The starting design is an antibody Fv, made of heavy chain (HC) and light chain (LC) variable domains, and it has no well-defined position on its target. That target is the endonuclease domain of the replication-associated protein (Rep) of Miscanthus streak virus.

Target: RWNSKQFFLTYPHCNLTPSELMKELFSRLTEKIPGYIKVSQEFHKDGDPHLHVLIQLNTKLCTRNPKFFDVQGFHPNIQPVRDAEKVFGYISKTNGDSDEMGEL

Starting design: VH: EVQLVQSGAEVKKPGSSVKVSCKASGGFSSRLFISWVRQAPGQGLEWMGGIVPKLGLVNYAQKFQGRVTITADESTSTAYMELSSLRSEDTAVYYCARLDILNYSVYESWGQGTLVTVSS VL: NFMLTQPHSVSESPGKTVTISCTRSSGDIDLGSKYWYQQRPGSAPTTVIYRNDKRPSGVPDRFSGSIDSSSNSASLTISGLKTEDEADYYCQSWADYGWRLVFGGGTKLTVL

All structures and binding effects here are computed, not measured. Numbering runs sequentially along each chain rather than by an antibody scheme. Swaps are always in the binder, and each mutant is compared with the baseline, the best design so far.

We begin with LC glycine 32 to isoleucine and LC tryptophan 94 to lysine. Without a settled pose, neither old residue has contacts we can assign. In silico, these swaps should lower affinity for the target. The mutant's placement is also uncertain, so no contact explains the loss.

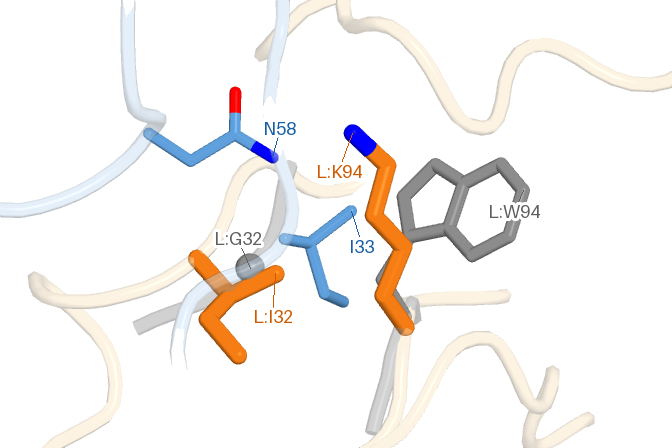
LC Ile32 and Lys94 (new side chains orange, old ones gray and overlaid on the new pose) with target Ile33 and Asn58 (blue). Only one of the repeated predictions is pictured each time, with dashes for its possible hydrogen bonds; only those that persist from model to model count as bonds in the text.

Next come HC lysine 54 to tryptophan, HC leucine 55 to lysine, LC serine 33 to arginine and LC tryptophan 99 to asparagine. Under this mutant, interaction with the target is predicted to be disfavoured. No reliable pose emerges to tell us which swap matters.

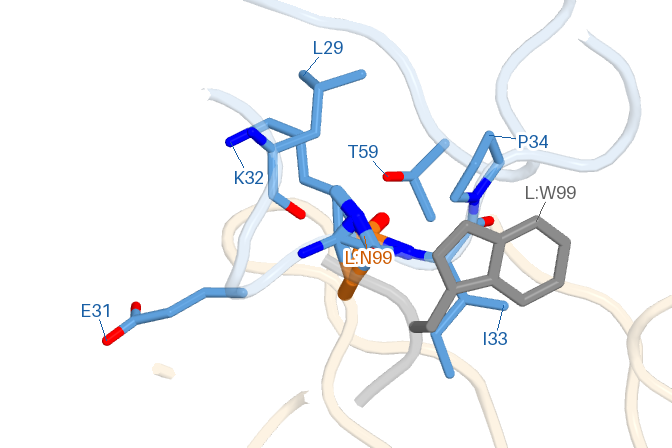
LC tryptophan 99 to asparagine, overlaid, with target Glu31, Lys32, Ile33 and Pro34.

Now pair LC serine 33 to valine with LC tryptophan 94 to histidine. So here's the deal: the mutant is expected to bind about the same. It still lacks a clear pose, and we keep the starting design.

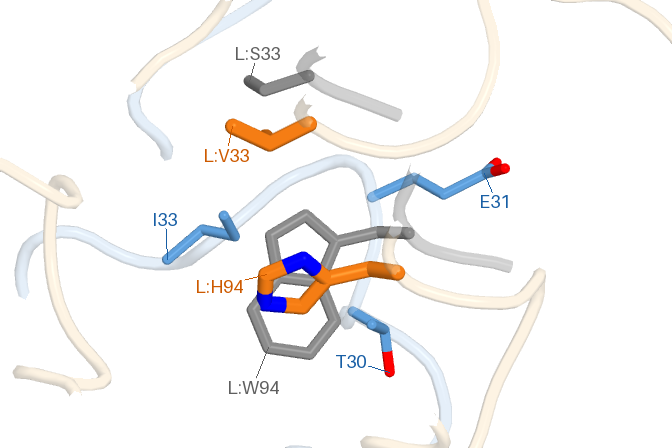
The swaps to LC Val33 and His94, with target Thr30, Glu31 and Ile33.

Consider HC leucine 57 to glutamine, HC leucine 102 to arginine, LC leucine 31 to tyrosine and LC tryptophan 99 to glutamine. The result is a predicted affinity loss. Giving up hydrophobic side chains may contribute, but we have no trustworthy contacts to check.

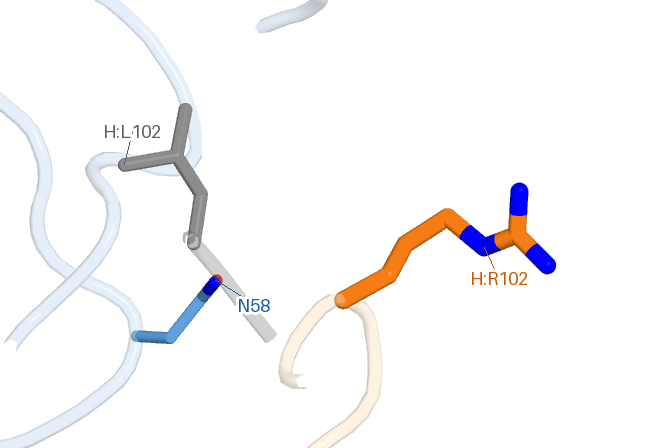
HC leucine 102 to arginine, overlaid, with target Asn58.

Take HC isoleucine 101 to phenylalanine with LC tryptophan 99 to histidine, one swap in each CDR3 loop. In silico, the pair should lower affinity. The pose remains unresolved, and so does the cause.

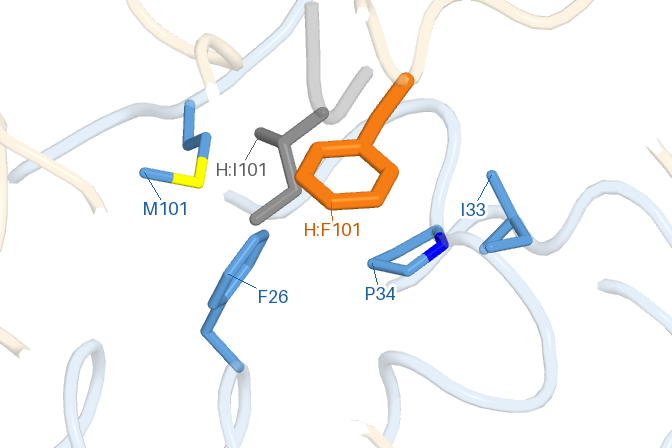
HC isoleucine 101 to phenylalanine, with target Phe26, Ile33, Pro34 and Met101.

In the same loops, try HC tyrosine 104 to arginine and LC tyrosine 97 to asparagine. Under these swaps, the modelled interaction is essentially unaffected. The binder still finds no definite position, and neither swap is kept.

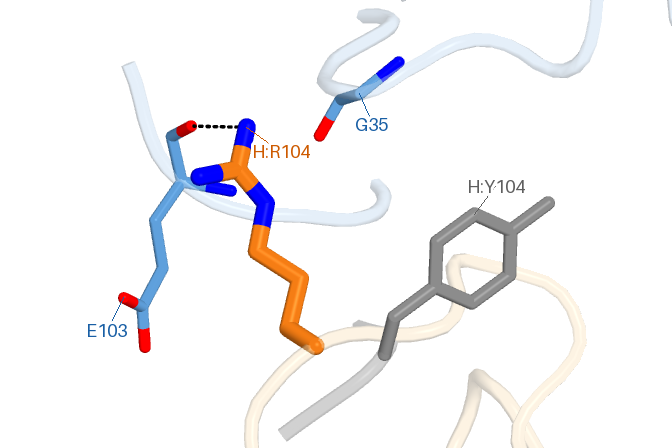
HC tyrosine 104 to arginine, overlaid, with target Gly35 and Glu103.

Another mutant combines LC serine 33 to lysine with LC tryptophan 94 to asparagine. Here the prediction is that it binds worse. With no dependable structure, we cannot say why.

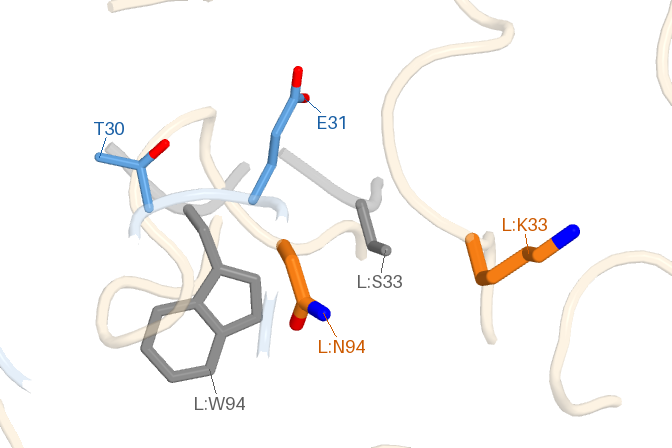
The swaps to LC Lys33 and Asn94, with target Thr30 and Glu31.

Now take HC lysine 54 to arginine in CDR-H2 and HC isoleucine 101 to valine in CDR-H3. This gives a predicted affinity gain, and the mutant becomes the baseline.

We also get a pose we can read. HC Arg54 forms a salt bridge with target Asp99, hydrogen-bonds to the backbone of Glu100 and lies against Met101. HC Val101 rests on Phe26 in the target's helix. Arginine's flat, charged end can donate hydrogen bonds in several directions, which may suit this strand better than lysine does. The swaps arrive together, however, so neither gets sole credit.

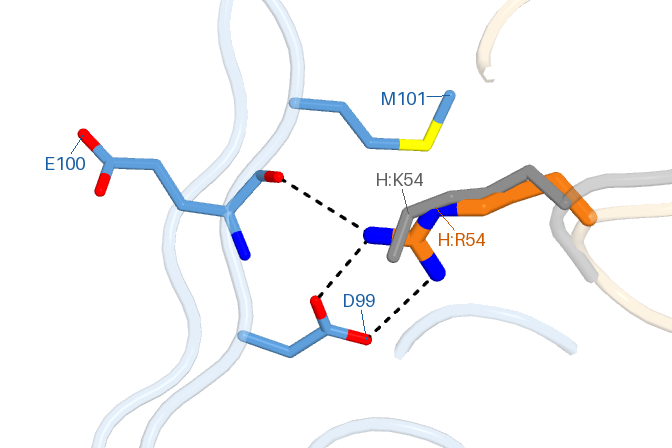
HC lysine 54 to arginine, with target Asp99, Glu100 and Met101.

From this baseline, try HC arginine 54 to lysine, HC leucine 55 to phenylalanine, HC valine 101 to asparagine and LC tryptophan 94 to threonine. Besides the contacts just described, HC Leu55 touches target Met22, Phe26 and Met101, and LC Trp94 touches target Thr30. In silico, this set should sharply lower affinity. The defined pose disappears, plausibly because the arginine's bonds and the hydrophobic packing are disturbed together.

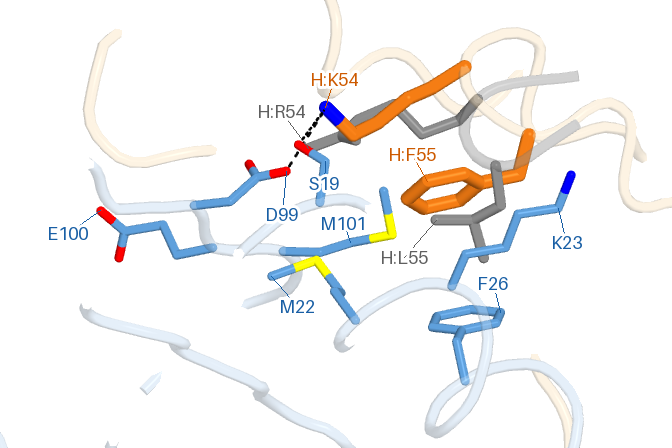
The swaps to HC Lys54 and Phe55, with target Met22, Phe26, Asp99 and Met101.

Next are HC arginine 31 to asparagine and HC leucine 102 to methionine. The arginine only grazes target Met101, while the leucine sits against target Phe26 and Met101 and hydrogen-bonds through its backbone to Asn58. Under this mutant, the predicted interaction is about unchanged, so the baseline stays. HC Asn31 brushes target Met101 and Gly102, and HC Met102 spreads across target Phe26, Pro34, Gly35, Met101 and Gly102. The broader packing may simply offset the missing hydrogen bond.

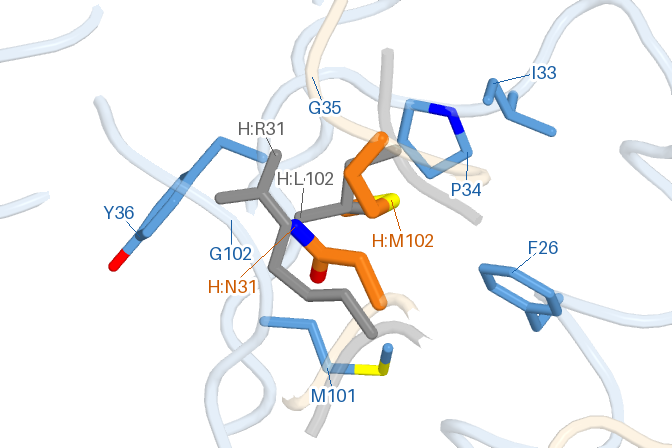
The swaps to HC Asn31 and Met102, with target Phe26, Pro34, Gly35, Met101 and Gly102.

Turn to LC serine 33 to lysine and LC tryptophan 99 to serine. LC Ser33 just reaches target Glu31. The tryptophan covers target Phe26, Thr30 and Ile33 and hydrogen-bonds to the Phe26 backbone. Here's the upshot: the mutant is expected to bind far worse. It has no reliable pose. Serine probably cannot replace the large indole ring, although the added lysine may also interfere.

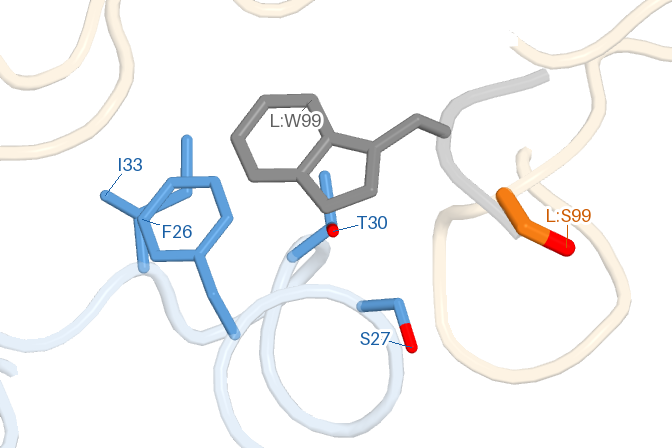
LC tryptophan 99 to serine, with target Phe26, Ser27, Thr30 and Ile33.

HC valine 101 to tryptophan and HC leucine 102 to tryptophan enlarge neighbours that both touch target Phe26. The outcome is a predicted affinity loss. HC Trp101 meets target Phe26, Ile33, Pro34 and Met101, while HC Trp102 meets target Pro34, Gly35 and Gly102. New bonds appear elsewhere, including a salt bridge from LC Arg51 to target Glu31, but backbone hydrogen bonds from HC Gly56 to target Lys23 and LC Gly98 to target Thr30 vanish. Accommodating both rings may cost more than their contacts return.

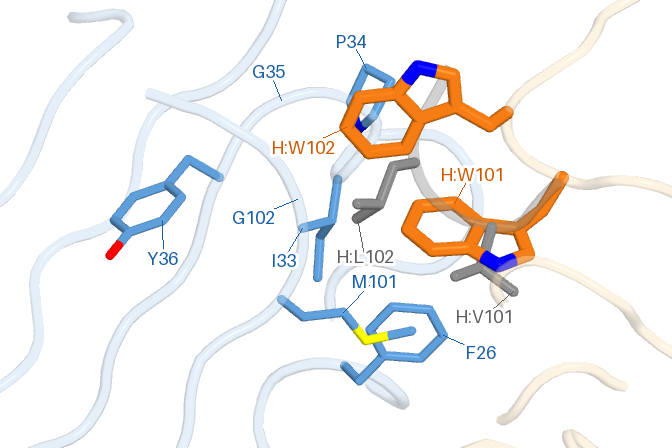
The swaps to HC Trp101 and Trp102, with target Phe26, Ile33, Pro34, Gly35 and Met101.

Compare HC leucine 102 to phenylalanine plus HC tyrosine 104 to glutamate. The leucine lies on target Phe26 and Met101, and the tyrosine has no lasting partner. In silico, these swaps should not appreciably alter affinity, and neither is kept. HC Phe102 covers the same patch that methionine does, HC Glu104 leans on target Asn58, and LC Trp94 gains a hydrogen bond to target Glu31. Extra contacts, then, need not improve predicted binding.

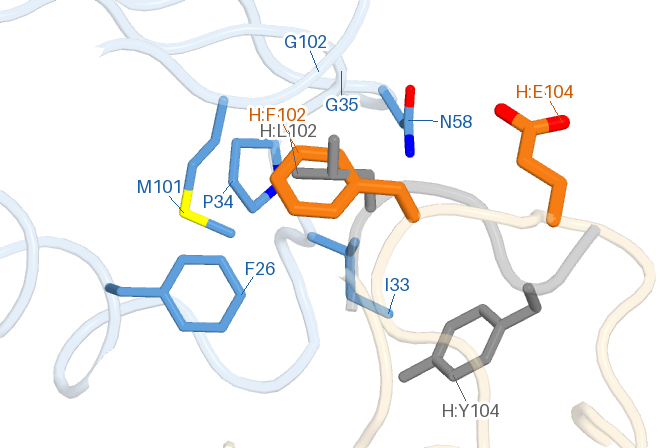
The swaps to HC Phe102 and Glu104, with target Phe26, Pro34, Asn58 and Met101.

HC valine 101 to serine and LC tryptophan 99 to tyrosine each change a partner of target Phe26. Under this pair, interaction is predicted to be disfavoured. LC Tyr99 preserves the tryptophan's packing partners and hydrogen-bonds to the target backbone at Phe26 and Thr30. HC Ser101, however, only skims target Glu31, and HC Leu102 leaves target Phe26 and Met101. Poorer coverage of that hydrophobic patch is a likely cause, despite new contacts from CDR-H1.

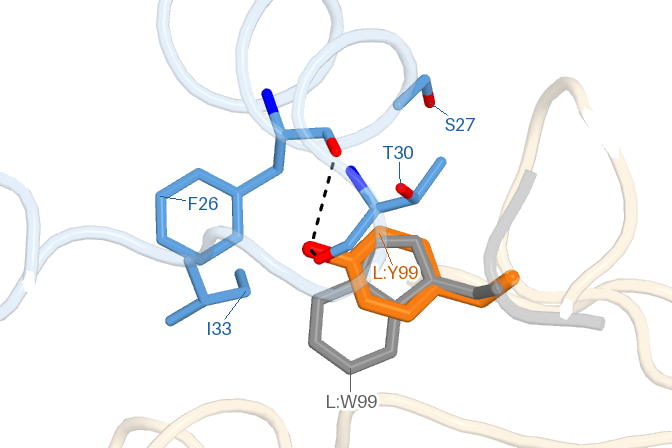
LC tryptophan 99 to tyrosine, with target Phe26, Ser27, Thr30 and Ile33.

Now combine HC arginine 54 to asparagine with LC tryptophan 99 to threonine. The arginine pairs with target Asp99, and the tryptophan spans target Phe26, Thr30 and Ile33. Here's how it comes out: predicted binding is far worse. No clear pose survives, probably because the shorter side chains supply neither the charge nor the broad ring.

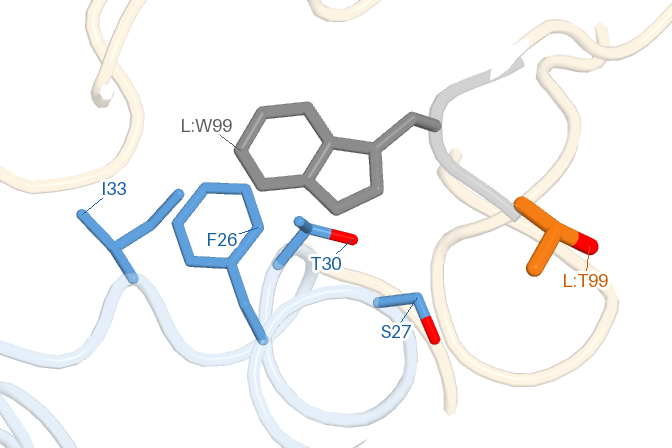
LC tryptophan 99 to threonine, with target Phe26, Ser27, Thr30 and Ile33.

Consider LC glycine 32 to glutamine and LC tryptophan 94 to tyrosine. The glycine's backbone hydrogen-bonds to target Glu31, and the tryptophan rests on target Thr30. We get a predicted affinity gain, and both swaps join the baseline.

LC Gln32 lightly touches target Thr30 and Glu31, while LC Tyr94 settles against that glutamate. The pose shifts: HC Ser30 and Arg31 hydrogen-bond to the target backbone at Gly102 and Pro34, respectively, and HC Val101 and Leu102 leave target Phe26. The benefit may therefore come from reseating the binder as a whole.

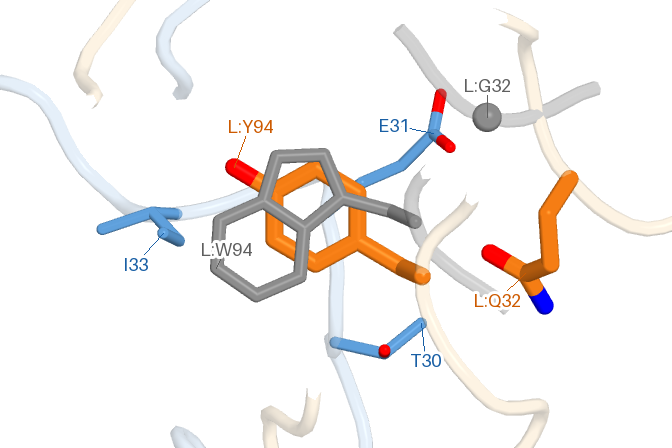
The swaps to LC Gln32 and Tyr94, with target Thr30, Glu31 and Ile33.

Next come HC leucine 102 to histidine and LC tyrosine 94 to serine. The leucine now contacts target Gly35 and Asn58, and the tyrosine contacts target Glu31. In silico, the swaps should greatly lower affinity. Placement becomes uncertain again, perhaps because a more polar residue in one loop and a smaller one in the other weaken packing by both chains.

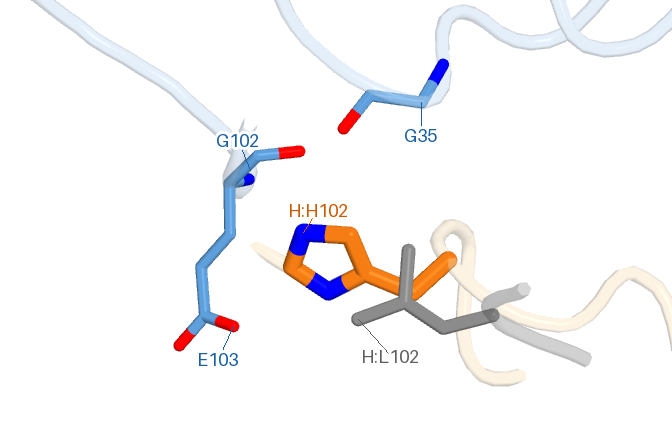
HC leucine 102 to histidine, overlaid, with target Gly35, Gly102 and Glu103.

Take HC phenylalanine 33 to tyrosine, HC leucine 102 to methionine, HC tyrosine 104 to glutamate and LC leucine 31 to phenylalanine. HC Phe33 touches target Phe26, Ile33 and Met101, HC Leu102 touches target Gly35 and Asn58, and the others have no persistent contact. Under this mutant, interaction is predicted to be favoured, and it becomes the baseline.

The pose moves again. HC Tyr33 has no steady partner, but HC Met102 covers target Phe26, Pro34, Gly35, Met101 and Gly102, and HC Val101 returns to target Phe26. HC Glu104 meets target Asn58, and the LC Phe31 backbone hydrogen-bonds to target Lys32. LC Tyr35 and Arg51 gain hydrogen bonds to target Glu31, while those from HC Ser30 and Arg31 are lost. HC Met102 and Glu104 each appeared in an earlier neutral mutant, so any benefit from them probably depends on the surrounding swaps.

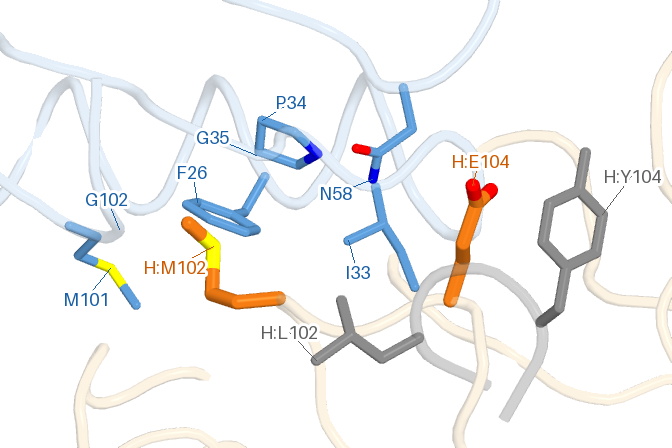
The swaps to HC Met102 and Glu104, overlaid, with target Phe26, Pro34, Gly35, Asn58 and Met101.

Now try HC arginine 54 to leucine and LC tyrosine 35 to histidine. The arginine still holds target Asp99, Glu100 and Met101, and the tyrosine hydrogen-bonds to target Glu31. The result is a large predicted affinity loss, with no dependable pose. Leucine cannot form the salt bridge, and histidine may be too short to reach the glutamate. Either could contribute.

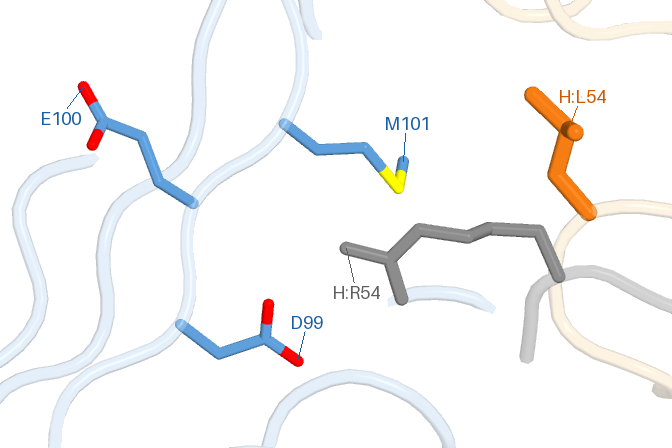
HC arginine 54 to leucine, with target Asp99, Glu100 and Met101.

The best design therefore carries HC Tyr33, Arg54, Val101, Met102 and Glu104, with LC Phe31, Gln32 and Tyr94. It is predicted to bind far better than the start, although confidence in its modelled interface is only moderate.

Final design: VH: EVQLVQSGAEVKKPGSSVKVSCKASGGFSSRLYISWVRQAPGQGLEWMGGIVPRLGLVNYAQKFQGRVTITADESTSTAYMELSSLRSEDTAVYYCARLDVMNESVYESWGQGTLVTVSS VL: NFMLTQPHSVSESPGKTVTISCTRSSGDIDFQSKYWYQQRPGSAPTTVIYRNDKRPSGVPDRFSGSIDSSSNSASLTISGLKTEDEADYYCQSYADYGWRLVFGGGTKLTVL

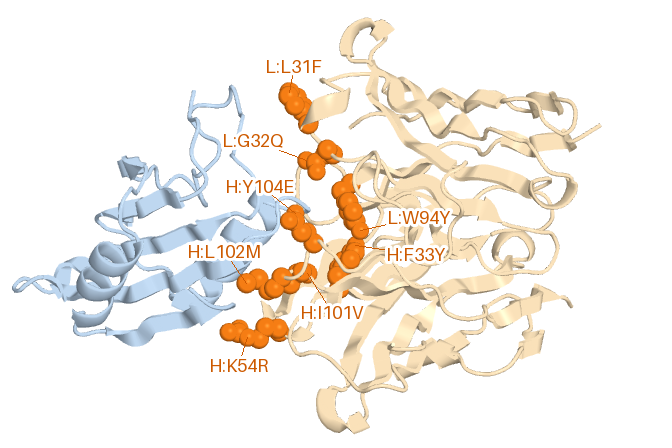
The whole final complex, with the target pale blue, the binder pale orange and side chains that differ from the start as orange spheres.

What does this target want from a binder? No swap is tested alone, so each preference is an inference. The predictions favour arginine at HC 54, facing target Asp99 and the adjoining backbone. Around target Phe26 and Met101, they favour moderately sized hydrophobic side chains: HC Leu55, Val101 and Met102. Along the target loop from Thr30 to Ile33, they favour the aromatic rings of LC Trp99 and Tyr94, with LC Ser33, Tyr35 and Arg51 supplying hydrogen bonds and a countercharge for target Glu31. Further support comes from LC Tyr97 on the target helix and a salt bridge from LC Asp28 to target Arg64.

The predictions argue against replacing HC Arg54 or LC Trp99, making HC 101 polar, or crowding HC 101 and 102 with tryptophans. They also disfavour mutants with a long basic side chain at LC 33 or a small polar one in place of the ring at LC 94.